# Fitting a nanobody to the strands and loops of a DUF7352 protein

How does a binder grip a surface where greasy side chains lie next to polar loops and backbone groups? Covering the greasy parts releases water, but any polar group buried along the way needs a new hydrogen-bond partner. That is the problem posed by this site on a DUF7352 domain-containing protein from Candidatus Woesebacteria bacterium RBG_13_36_22.

Target sequence: MKTIWKYKLSLDNSNDISVPYASQNIRIPIRSVILDVQEQRGIPCLWALVEDTNKIVERHIRIYGTGHKIDQFDQHVYIGTFQFHDYGLVFHVFEFIDK

Starting nanobody: QVQLVESGGGLVQAGDSLRLSCAASGRTSSLLTVAWFRQAPGKEREFVAAIILFIGFTYYADSVRGRFTISKDNAKNTVNLRMNSLKSEDTAIYYCAASEKAFEYDELRPENLDYWGQGTQVTVSS

Folding the sequences together gives this model.
């Protein structure tokens, strides 16, 4: 069945202090289409169109604040930008494609 | 309204580790940012690390990224700076600072922080 799934994303970047971004993998059906990212009630979320009978794969998500150097930029596919409007915080979400 | 007190400074040798703590008191529930700055002799105060308390997102200056870790200790209500692989160029007075606002990376400048501790000396000998 084709449907839309929601993924809660984490801004916790304490796992790797050597990089300026938060990093995580999402477990998602193969060939899913990422639709958007937005903050919802304090939680950054990603929505994707999925075929729920497809095999699960991992896709690598990176989240940057504004102003950081982005290394290996050609391996980043832009997904979207979300804000915490009450705090003036803006974050930029990419998929990282390993060769 | 908010008082900040740093501790943990001292004299160490290059390659050593050191842990600084920032204790906050007063109306601390409104704080959104806690940051560490440092000032070496003859230089301006520079950004070291920051944490945005509600989301746990951390920032580091390029000169310390990968060596220093900022974290919140909720049990002690402190923000700590663990400094690994210290170098002589890390010698400075380290200041804890805080704000009721959150900031993007390039906004983490001394003039944007509202509350300041008195500082703690870190000296790294070769």
């Amino acid at each position: 069945m084709k449907t839309i799934w929601k993924y809660k994303l984490s801004l916790d970047n304490s796992n790797d202090i050597s990089v300026p971004y938060a990093s995580q993998n999402i477990r998602i059906p193969i060939r899913s289409v990422i639709l958007d990212v937005q903050e919802q009630r304090g939680i950054p979320c990603l929505w994707a169109l999925v075929e729920d009978t497809n095999k699960i794969v991992e896709r690598h998500i990176r989240i940057y604040g504004t102003g950081h150097k982005i290394d290996q930029f050609d391996q980043h596919v832009y997904i979207g930008t979300f804000q915490f409007h009450d705090y003036g915080l803006v974050f930029h979400v990419f998929e990282f494609i390993d060769k | 309204q908010v008082q900040l007190v740093e501790s943990g400074g001292g004299l160490v040798q290059a390659g050593d580790s050191l842990r600084l703590s920032c204790a906050a008191s007063g109306r601390t529930s409104s704080l959104l940012t806690v940051a560490w700055f440092r000032q070496a002799p003859g230089k301006e105060r520079e950004f070291v690390a920051a944490i945005i308390l509600f989301i746990g997102f951390t920032y580091y200056a390029d000169s310390v990224r990968g060596r220093f870790t900022i974290s919140k200790d909720n049990a002690k209500n402190t923000v700590n700076l663990r400094m690994n692989s210290l170098k002589s160029e890390d010698t400075a007075i380290y200041y804890c600072a805080a704000s009721e606002k959150a900031f993007e990376y390039d906004e983490l400048r001394p003039e944007n922080l509202d509350y300041w501790g008195q500082g703690t000396q870190v000296t790294v000998s070769s």

All structures and binding outcomes here are computed predictions, and none has been measured. Each mutant is compared with the parent sequence, meaning the best design so far. Replacements are always in the nanobody, and numbering runs sequentially along each chain, without an antibody scheme.

## The CDR2 and CDR3 loops

Problem: Binder Phe57, in CDR2, lies against target Leu11, Asn13 and Phe91. What does Phe57 to Trp do?

Solution: The mutant is a better predicted binder and becomes the parent sequence. Trp57 keeps those partners and adds target Tyr21, Ala22 and Tyr64, so the larger ring probably covers surface that Phe leaves open.

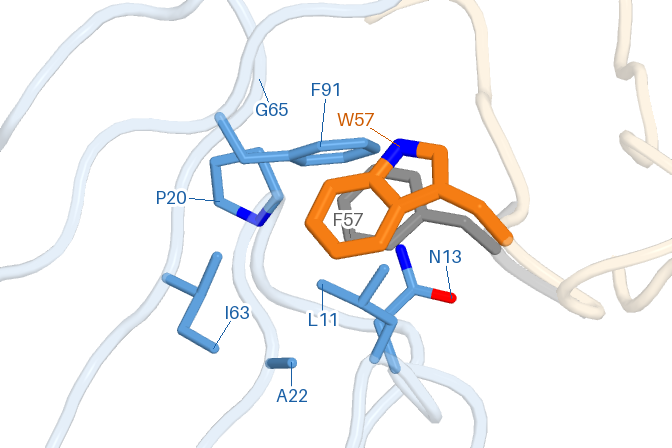
Phe57 to Trp near target Leu11, Asn13, Ala22 and Phe91, with the old side chain gray, the new one orange and target residues blue. These views use one predicted model apiece and draw its polar contacts as dashes; only those that persist from model to model count as bonds in the text.

Problem: Tyr59 rests on target His68, while Glu104 in CDR3 hydrogen-bonds to target Thr66. How do Tyr59 to His and Glu104 to Asp fare?

Solution: The modelled interaction gets weaker. His59 only grazes His68, Asp104 touches Thr66 without the hydrogen bond, and binder Phe54 loses target Leu89. Either shorter side chain may lack the necessary reach.

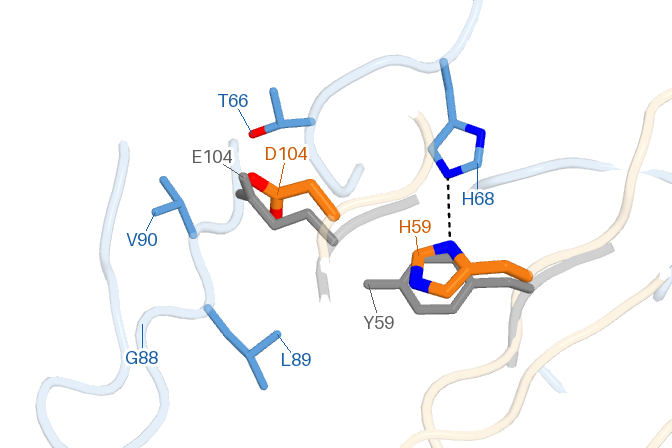
Glu104 to Asp and Tyr59 to His, with target Thr66, His68 and Leu89.

Problem: Phe103 hardly meets target Leu89, and Tyr105 leans on target His68. What follows from Phe103 to Leu with Tyr105 to Ala?

Solution: This is a far poorer predicted binder. Leu103 remains peripheral, Ala105 contacts target Gly67 instead of His68, and binder Gly66 loses its backbone hydrogen bond to target Ile17. Removing the ring from His68 is a plausible cause, though the pair cannot be separated.

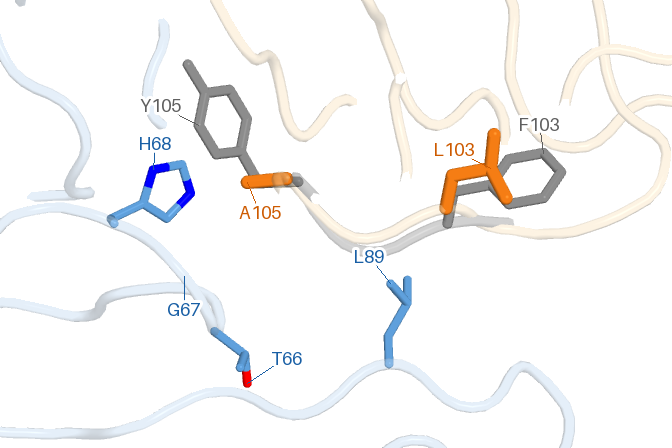
Tyr105 to Ala and Phe103 to Leu, with target Gly67, His68 and Leu89.

Problem: In the parent sequence, Phe54 contacts target Tyr87 and Leu89, and Phe103 skims Leu89. What about Phe54 to Tyr and Phe103 to Thr?

Solution: The pair is computed to be unfavorable. Tyr54 leaves Leu89 and scarcely meets Tyr87, while Thr103 stays marginal. The added hydroxyl may displace the ring, and new contacts from binder Ile52 to target Leu89 and binder Ile55 to target Phe84 apparently do not compensate.

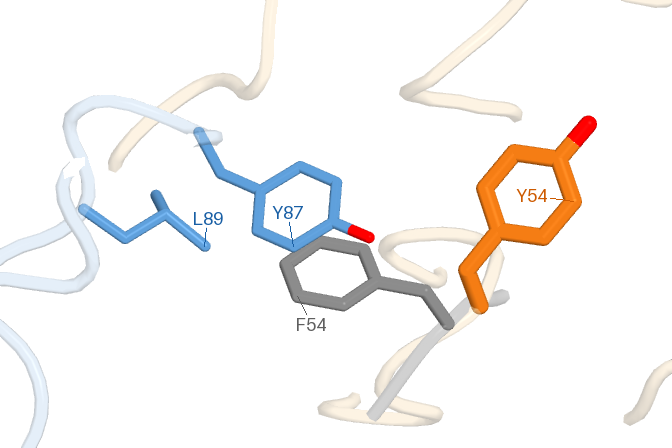
Phe54 to Tyr beside target Tyr87 and Leu89.

Problem: With Phe103 at the fringe of target Leu89 and Tyr105 on target His68, how do Phe103 to Tyr and Tyr105 to Asn compare?

Solution: The mutant is inferior by the score. Both new residues keep their predecessors' partners, so the contacts alone do not explain the drop.

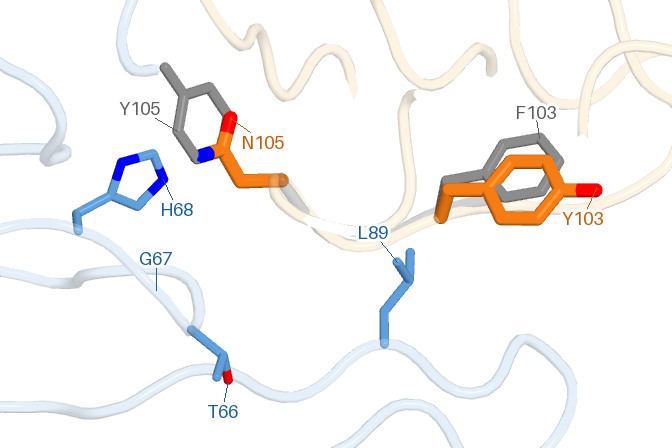
Tyr105 to Asn and Phe103 to Tyr, with target His68 and Leu89.

Problem: Phe54 covers target Tyr87 and Leu89, and Trp57 spans a patch including target Leu11, Ala22 and Phe91. What happens with Phe54 to Ile and Trp57 to Ser?

Solution: Predicted binding is much weaker, and the complex cannot be modelled with confidence. Losing both rings probably removes too much nonpolar surface.

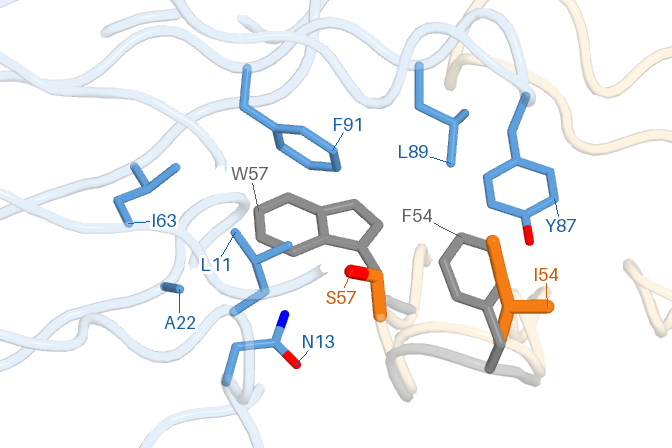
Trp57 to Ser and Phe54 to Ile, with target Leu11, Ala22, Tyr87, Leu89 and Phe91.

Problem: Ile55 sits against target Phe91. What is the effect of Ile55 to Thr?

Solution: It gives a poorer predicted binder. Thr55 trades Phe91 for target Leu11 and Phe84, while binder Phe54 gains Phe84 and Trp57 gains target Ile63. Despite the added contacts, a hydroxyl probably suits these greasy neighbors poorly.

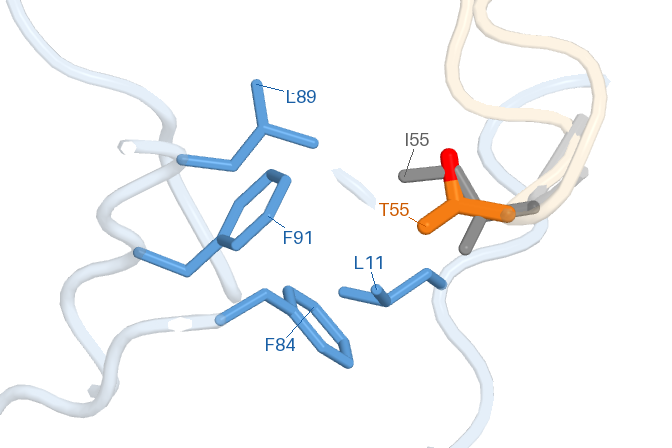
Ile55 to Thr among target Leu11, Phe84 and Phe91.

Problem: Tyr105 lies on target His68. How does Tyr105 to Gln fare alone?

Solution: The modelled interaction weakens, even though Gln105 keeps the contact and adds a hydrogen bond to His68. A flat ring may be worth more here than a bond that competes with water.

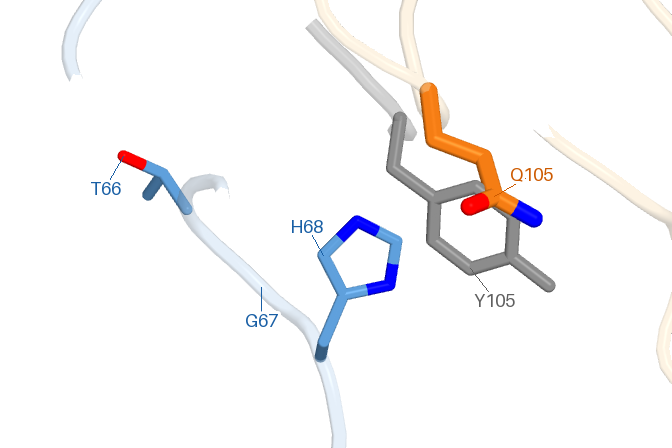
Tyr105 to Gln beside target Thr66, Gly67 and His68.

## The target's strands and neighboring loops

Problem: Ile55 touches target Phe91, and Glu104 hydrogen-bonds to target Thr66. What do Ile55 to Leu and Glu104 to Asn bring?

Solution: The pair is computed to be favorable and is carried forward. Leu55 reaches target Leu11, Phe84 and Phe91. Asn104 touches target Thr66 and Leu89 and hydrogen-bonds to the backbone of target Gly88 and Val90, although Trp57 loses target Tyr64. Either replacement could be responsible: Leu may fit the greasy patch better, and an amide, unlike a charged carboxylate, both donates and accepts hydrogen bonds.

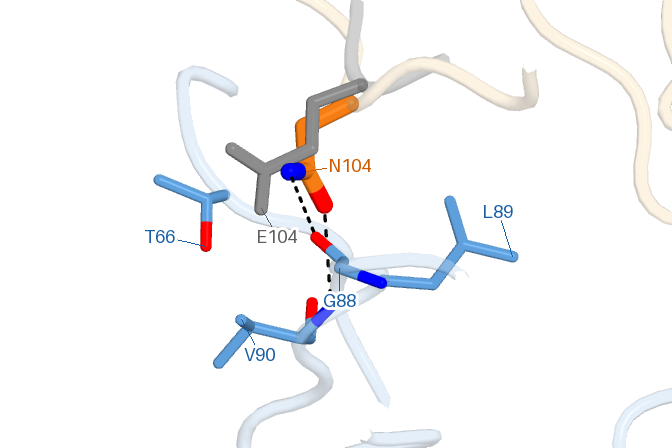
Glu104 to Asn with target Thr66, Gly88, Leu89 and Val90.

Problem: Thr58 hydrogen-bonds to target Asn13 through both backbone and side chain. Tyr105 now covers target Gly67 and His68 and makes a backbone bond with target Thr66. What about Thr58 to Ser and Tyr105 to Arg?

Solution: The mutant is far inferior by the score. Ser58 keeps only the backbone bond, and Arg105 only the His68 contact. The lost ring is a likely contributor, given the earlier Gln result.

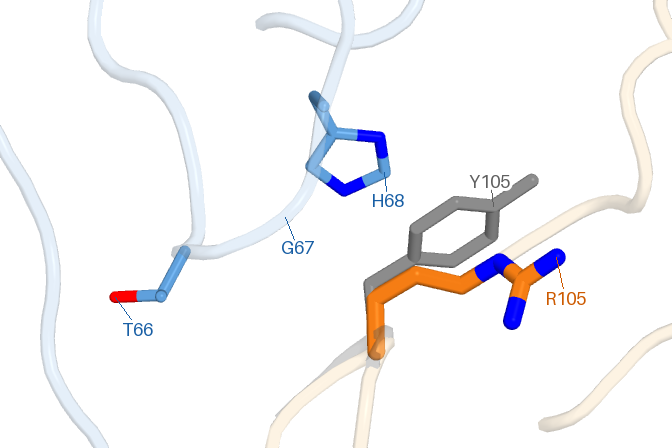
Tyr105 to Arg near target Thr66, Gly67 and His68.

Problem: Leu55 nestles among target Leu11, Phe84 and Phe91, while Asp106 brushes target Thr66 and Gly67. How do Leu55 to Ala and Asp106 to Tyr fare?

Solution: Predicted binding falls. Ala55 retains only a faint touch on Leu11, probably leaving the patch underfilled. Tyr106 settles against Thr66, Phe54 gains Phe84 and Trp57 regains target Tyr64, evidently without making up the difference.

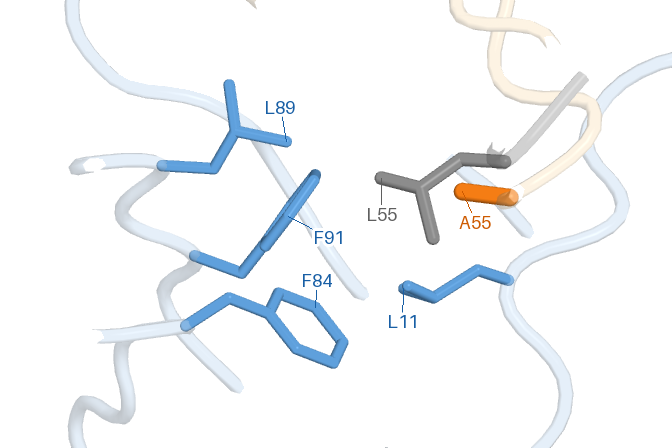
Leu55 to Ala among target Leu11, Phe84 and Phe91.

Problem: Leu32 in CDR1 contacts target Tyr87, and Trp57 contacts target Leu11, Asn13, Ala22 and Phe91. What comes of Leu32 to Tyr with Trp57 to Asn?

Solution: The pair is computed to be highly unfavorable, with no reliable binding arrangement. Again a small polar residue stands in for Trp, a likely cause, but Tyr32 may also contribute.

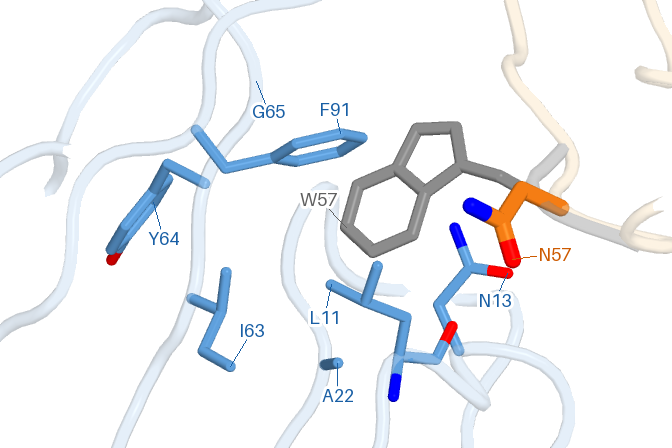
Trp57 to Asn, laid onto the parent's pose, with target Leu11, Asn13, Ala22 and Phe91.

Problem: Leu55 meets target Leu11, Phe84 and Phe91, and Tyr105 meets target Thr66, Gly67 and His68. What if they swap identities, Leu55 to Tyr and Tyr105 to Leu?

Solution: The modelled interaction gets much weaker. Tyr55 exchanges Phe91 for target Tyr87 and Leu89, and Leu105 keeps only His68. Binder Phe54 and Asn104 both lose Leu89, though Trp57 gains target Tyr64. Tyr55 may crowd its neighbors, while Leu105 lacks a flat face.

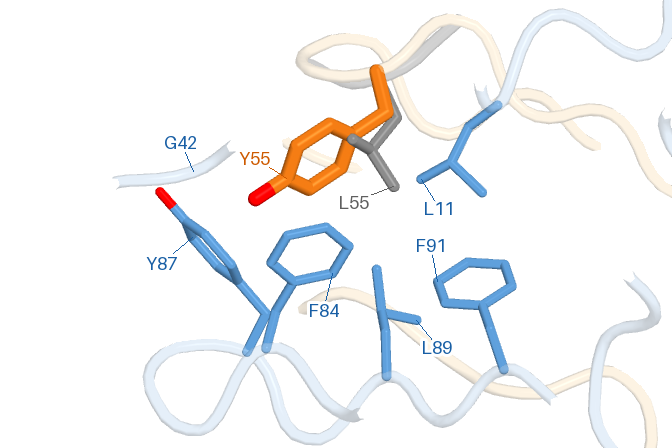
Leu55 to Tyr with target Leu11, Phe84, Tyr87, Leu89 and Phe91.

## Around target Asn13 and His68

Problem: Thr58 has backbone and side-chain hydrogen bonds to target Asn13, whereas Glu100 in CDR3 makes no lasting target contact. What do Thr58 to Val and Glu100 to Asp do?

Solution: The mutant is superior by the score and becomes the parent sequence. Val58 keeps the backbone bond and rests against Asn13, while Asp100 has no stable target contact either. The hydroxyl seems dispensable, but an indirect effect of Asp100 could explain the gain.

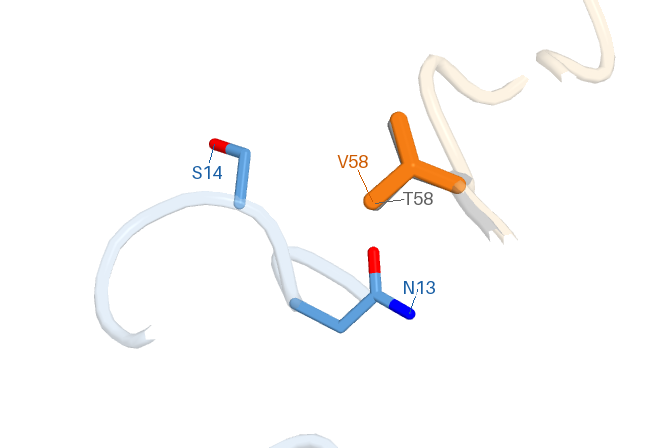
Thr58 to Val beside target Asn13 and Ser14.

Problem: Asn104 bonds to the backbone of target Gly88 and Val90, and Tyr105 covers target Gly67 and His68. How about Asn104 to Val and Tyr105 to Asp?

Solution: This is a much poorer predicted binder, and its placement on the target is uncertain. Val has no hydrogen-bonding side chain and Asp no ring, so two footholds probably vanish together.

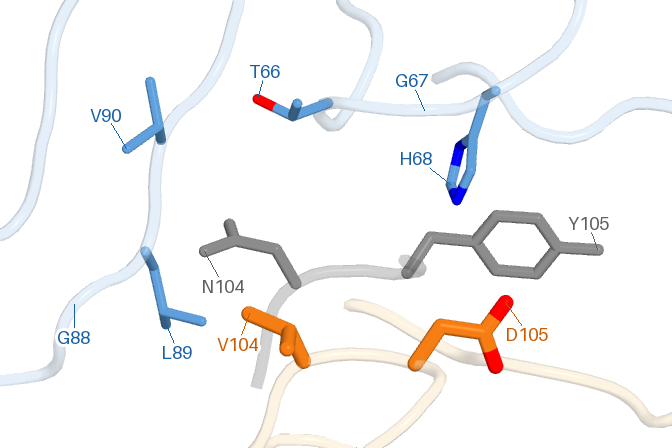
Asn104 to Val and Tyr105 to Asp, with target Gly67, His68, Gly88 and Val90.

Problem: Phe54 touches target Tyr87 and Leu89, and Val58 lies along target Asn13. What results from Phe54 to Val with Val58 to Tyr?

Solution: Predicted binding is about unchanged, and the parent sequence stays. Val54 keeps Tyr87, binder Leu55 takes over Leu89, and Tyr58 holds the backbone bond while adding target Ser14. Both positions may be tolerant, or a gain may offset a loss.

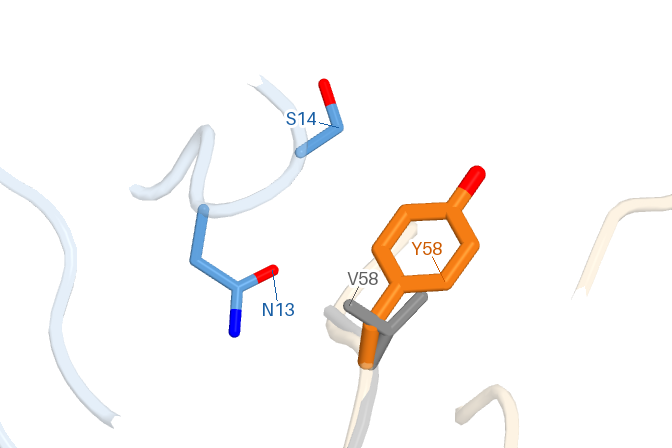
Val58 to Tyr beside target Asn13 and Ser14.

Problem: Phe103 only skirts target Leu89, while Tyr105 lies over target Gly67 and His68. How do Phe103 to Met and Tyr105 to Asp fare?

Solution: They are computed to be strongly unfavorable. Met103 stays peripheral, and Asp105 hydrogen-bonds to His68 but loses Gly67. As with Gln, a polar bond seems a poor substitute for the ring.

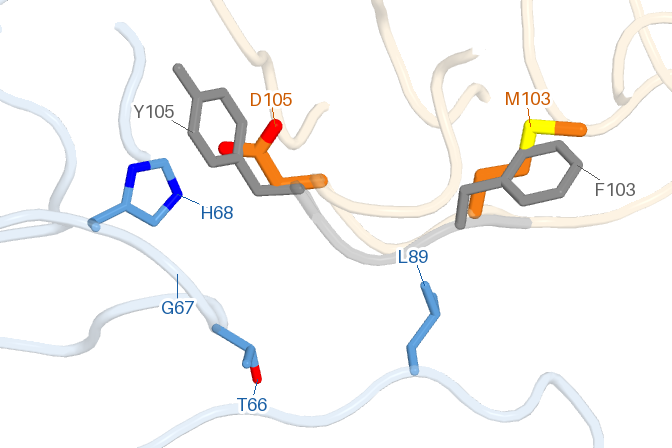
Tyr105 to Asp and Phe103 to Met, with target Gly67, His68 and Leu89.

Problem: What does Tyr105 to Arg do by itself, at the contact with target Gly67 and His68?

Solution: The modelled interaction is far weaker. Arg105 retains only His68, though Trp57 gains target Tyr64. A flexible, charged chain probably covers this loop poorly, which could also account for the earlier result with Ser58.

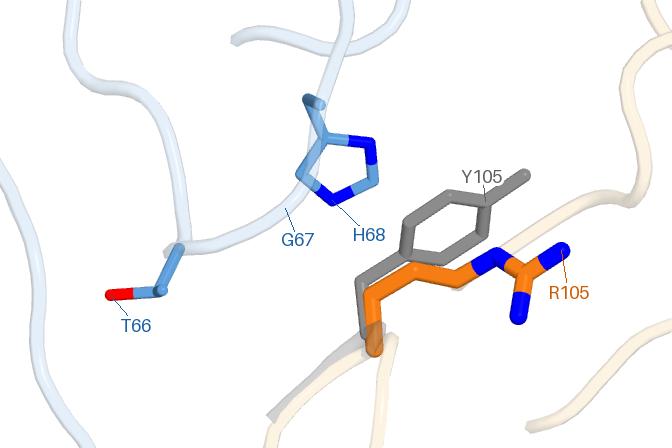
Tyr105 to Arg with target Thr66, Gly67 and His68.

Problem: Trp57 contacts target Leu11, Asn13, Ala22 and Phe91, and Tyr59 contacts target His68. What about Trp57 to Arg and Tyr59 to Leu?

Solution: The mutant is greatly inferior by the score and yields no trustworthy model of the complex. A charge on a mostly nonpolar patch is probably costly, and losing the Tyr59 ring may add to that.

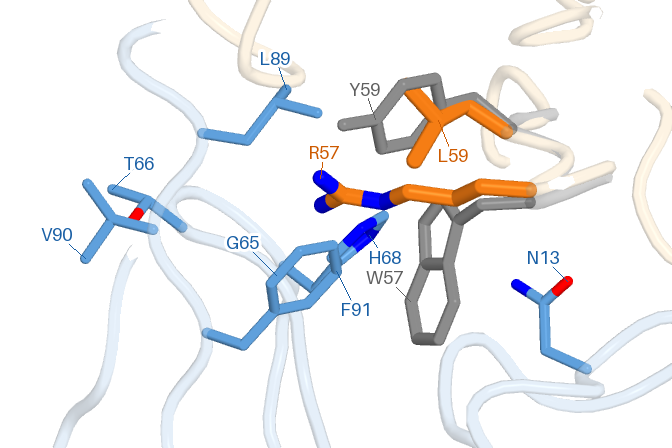
Trp57 to Arg and Tyr59 to Leu, laid onto the parent's pose, with target Asn13, His68 and Phe91.

## The whole interface

The best design combines Ile55 to Leu, Phe57 to Trp, Thr58 to Val, Glu100 to Asp and Glu104 to Asn. It is a far better predicted binder than the start, with a confidently modelled interface.

Final nanobody: QVQLVESGGGLVQAGDSLRLSCAASGRTSSLLTVAWFRQAPGKEREFVAAIILFLGWVYYADSVRGRFTISKDNAKNTVNLRMNSLKSEDTAIYYCAASDKAFNYDELRPENLDYWGQGTQVTVSS

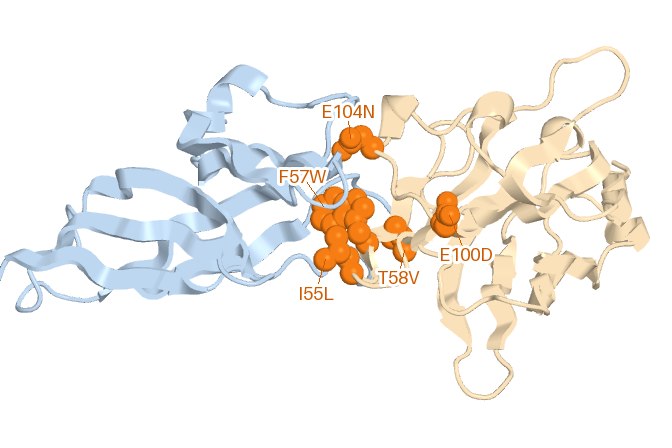
The final complex, with the target pale blue, the binder pale orange and side chains that differ from the start as orange spheres.

The predictions favor large aromatic rings at two binder positions: Trp57 against target Leu11, Ala22 and Phe91, and Tyr105 over target Gly67 and His68. They also favor a medium-sized aliphatic residue at 55, facing target Phe84 and Phe91, and an amide at 104 that pairs with the backbone of target Gly88 and Val90, although Leu55 and Asn104 are only tested together.

Binder position 58 keeps its backbone bond to target Asn13 with varied side chains. Around this core, binder Leu32 and Phe54 cover target Tyr87, and Tyr59 meets His68. The framework also takes part, with binder Tyr60 and Gly66 at target Ile17 and binder Arg65 along target Ser18 to Pro20.

The predictions disfavor small polar or charged residues at 57, Thr, Ala or Tyr at 55, and every tested substitute for Tyr105, even those that add a hydrogen bond. Much of this evidence comes from paired replacements, so the firmest lessons are the isolated ones: Trp at 57, a nonpolar side chain at 55 and Tyr at 105.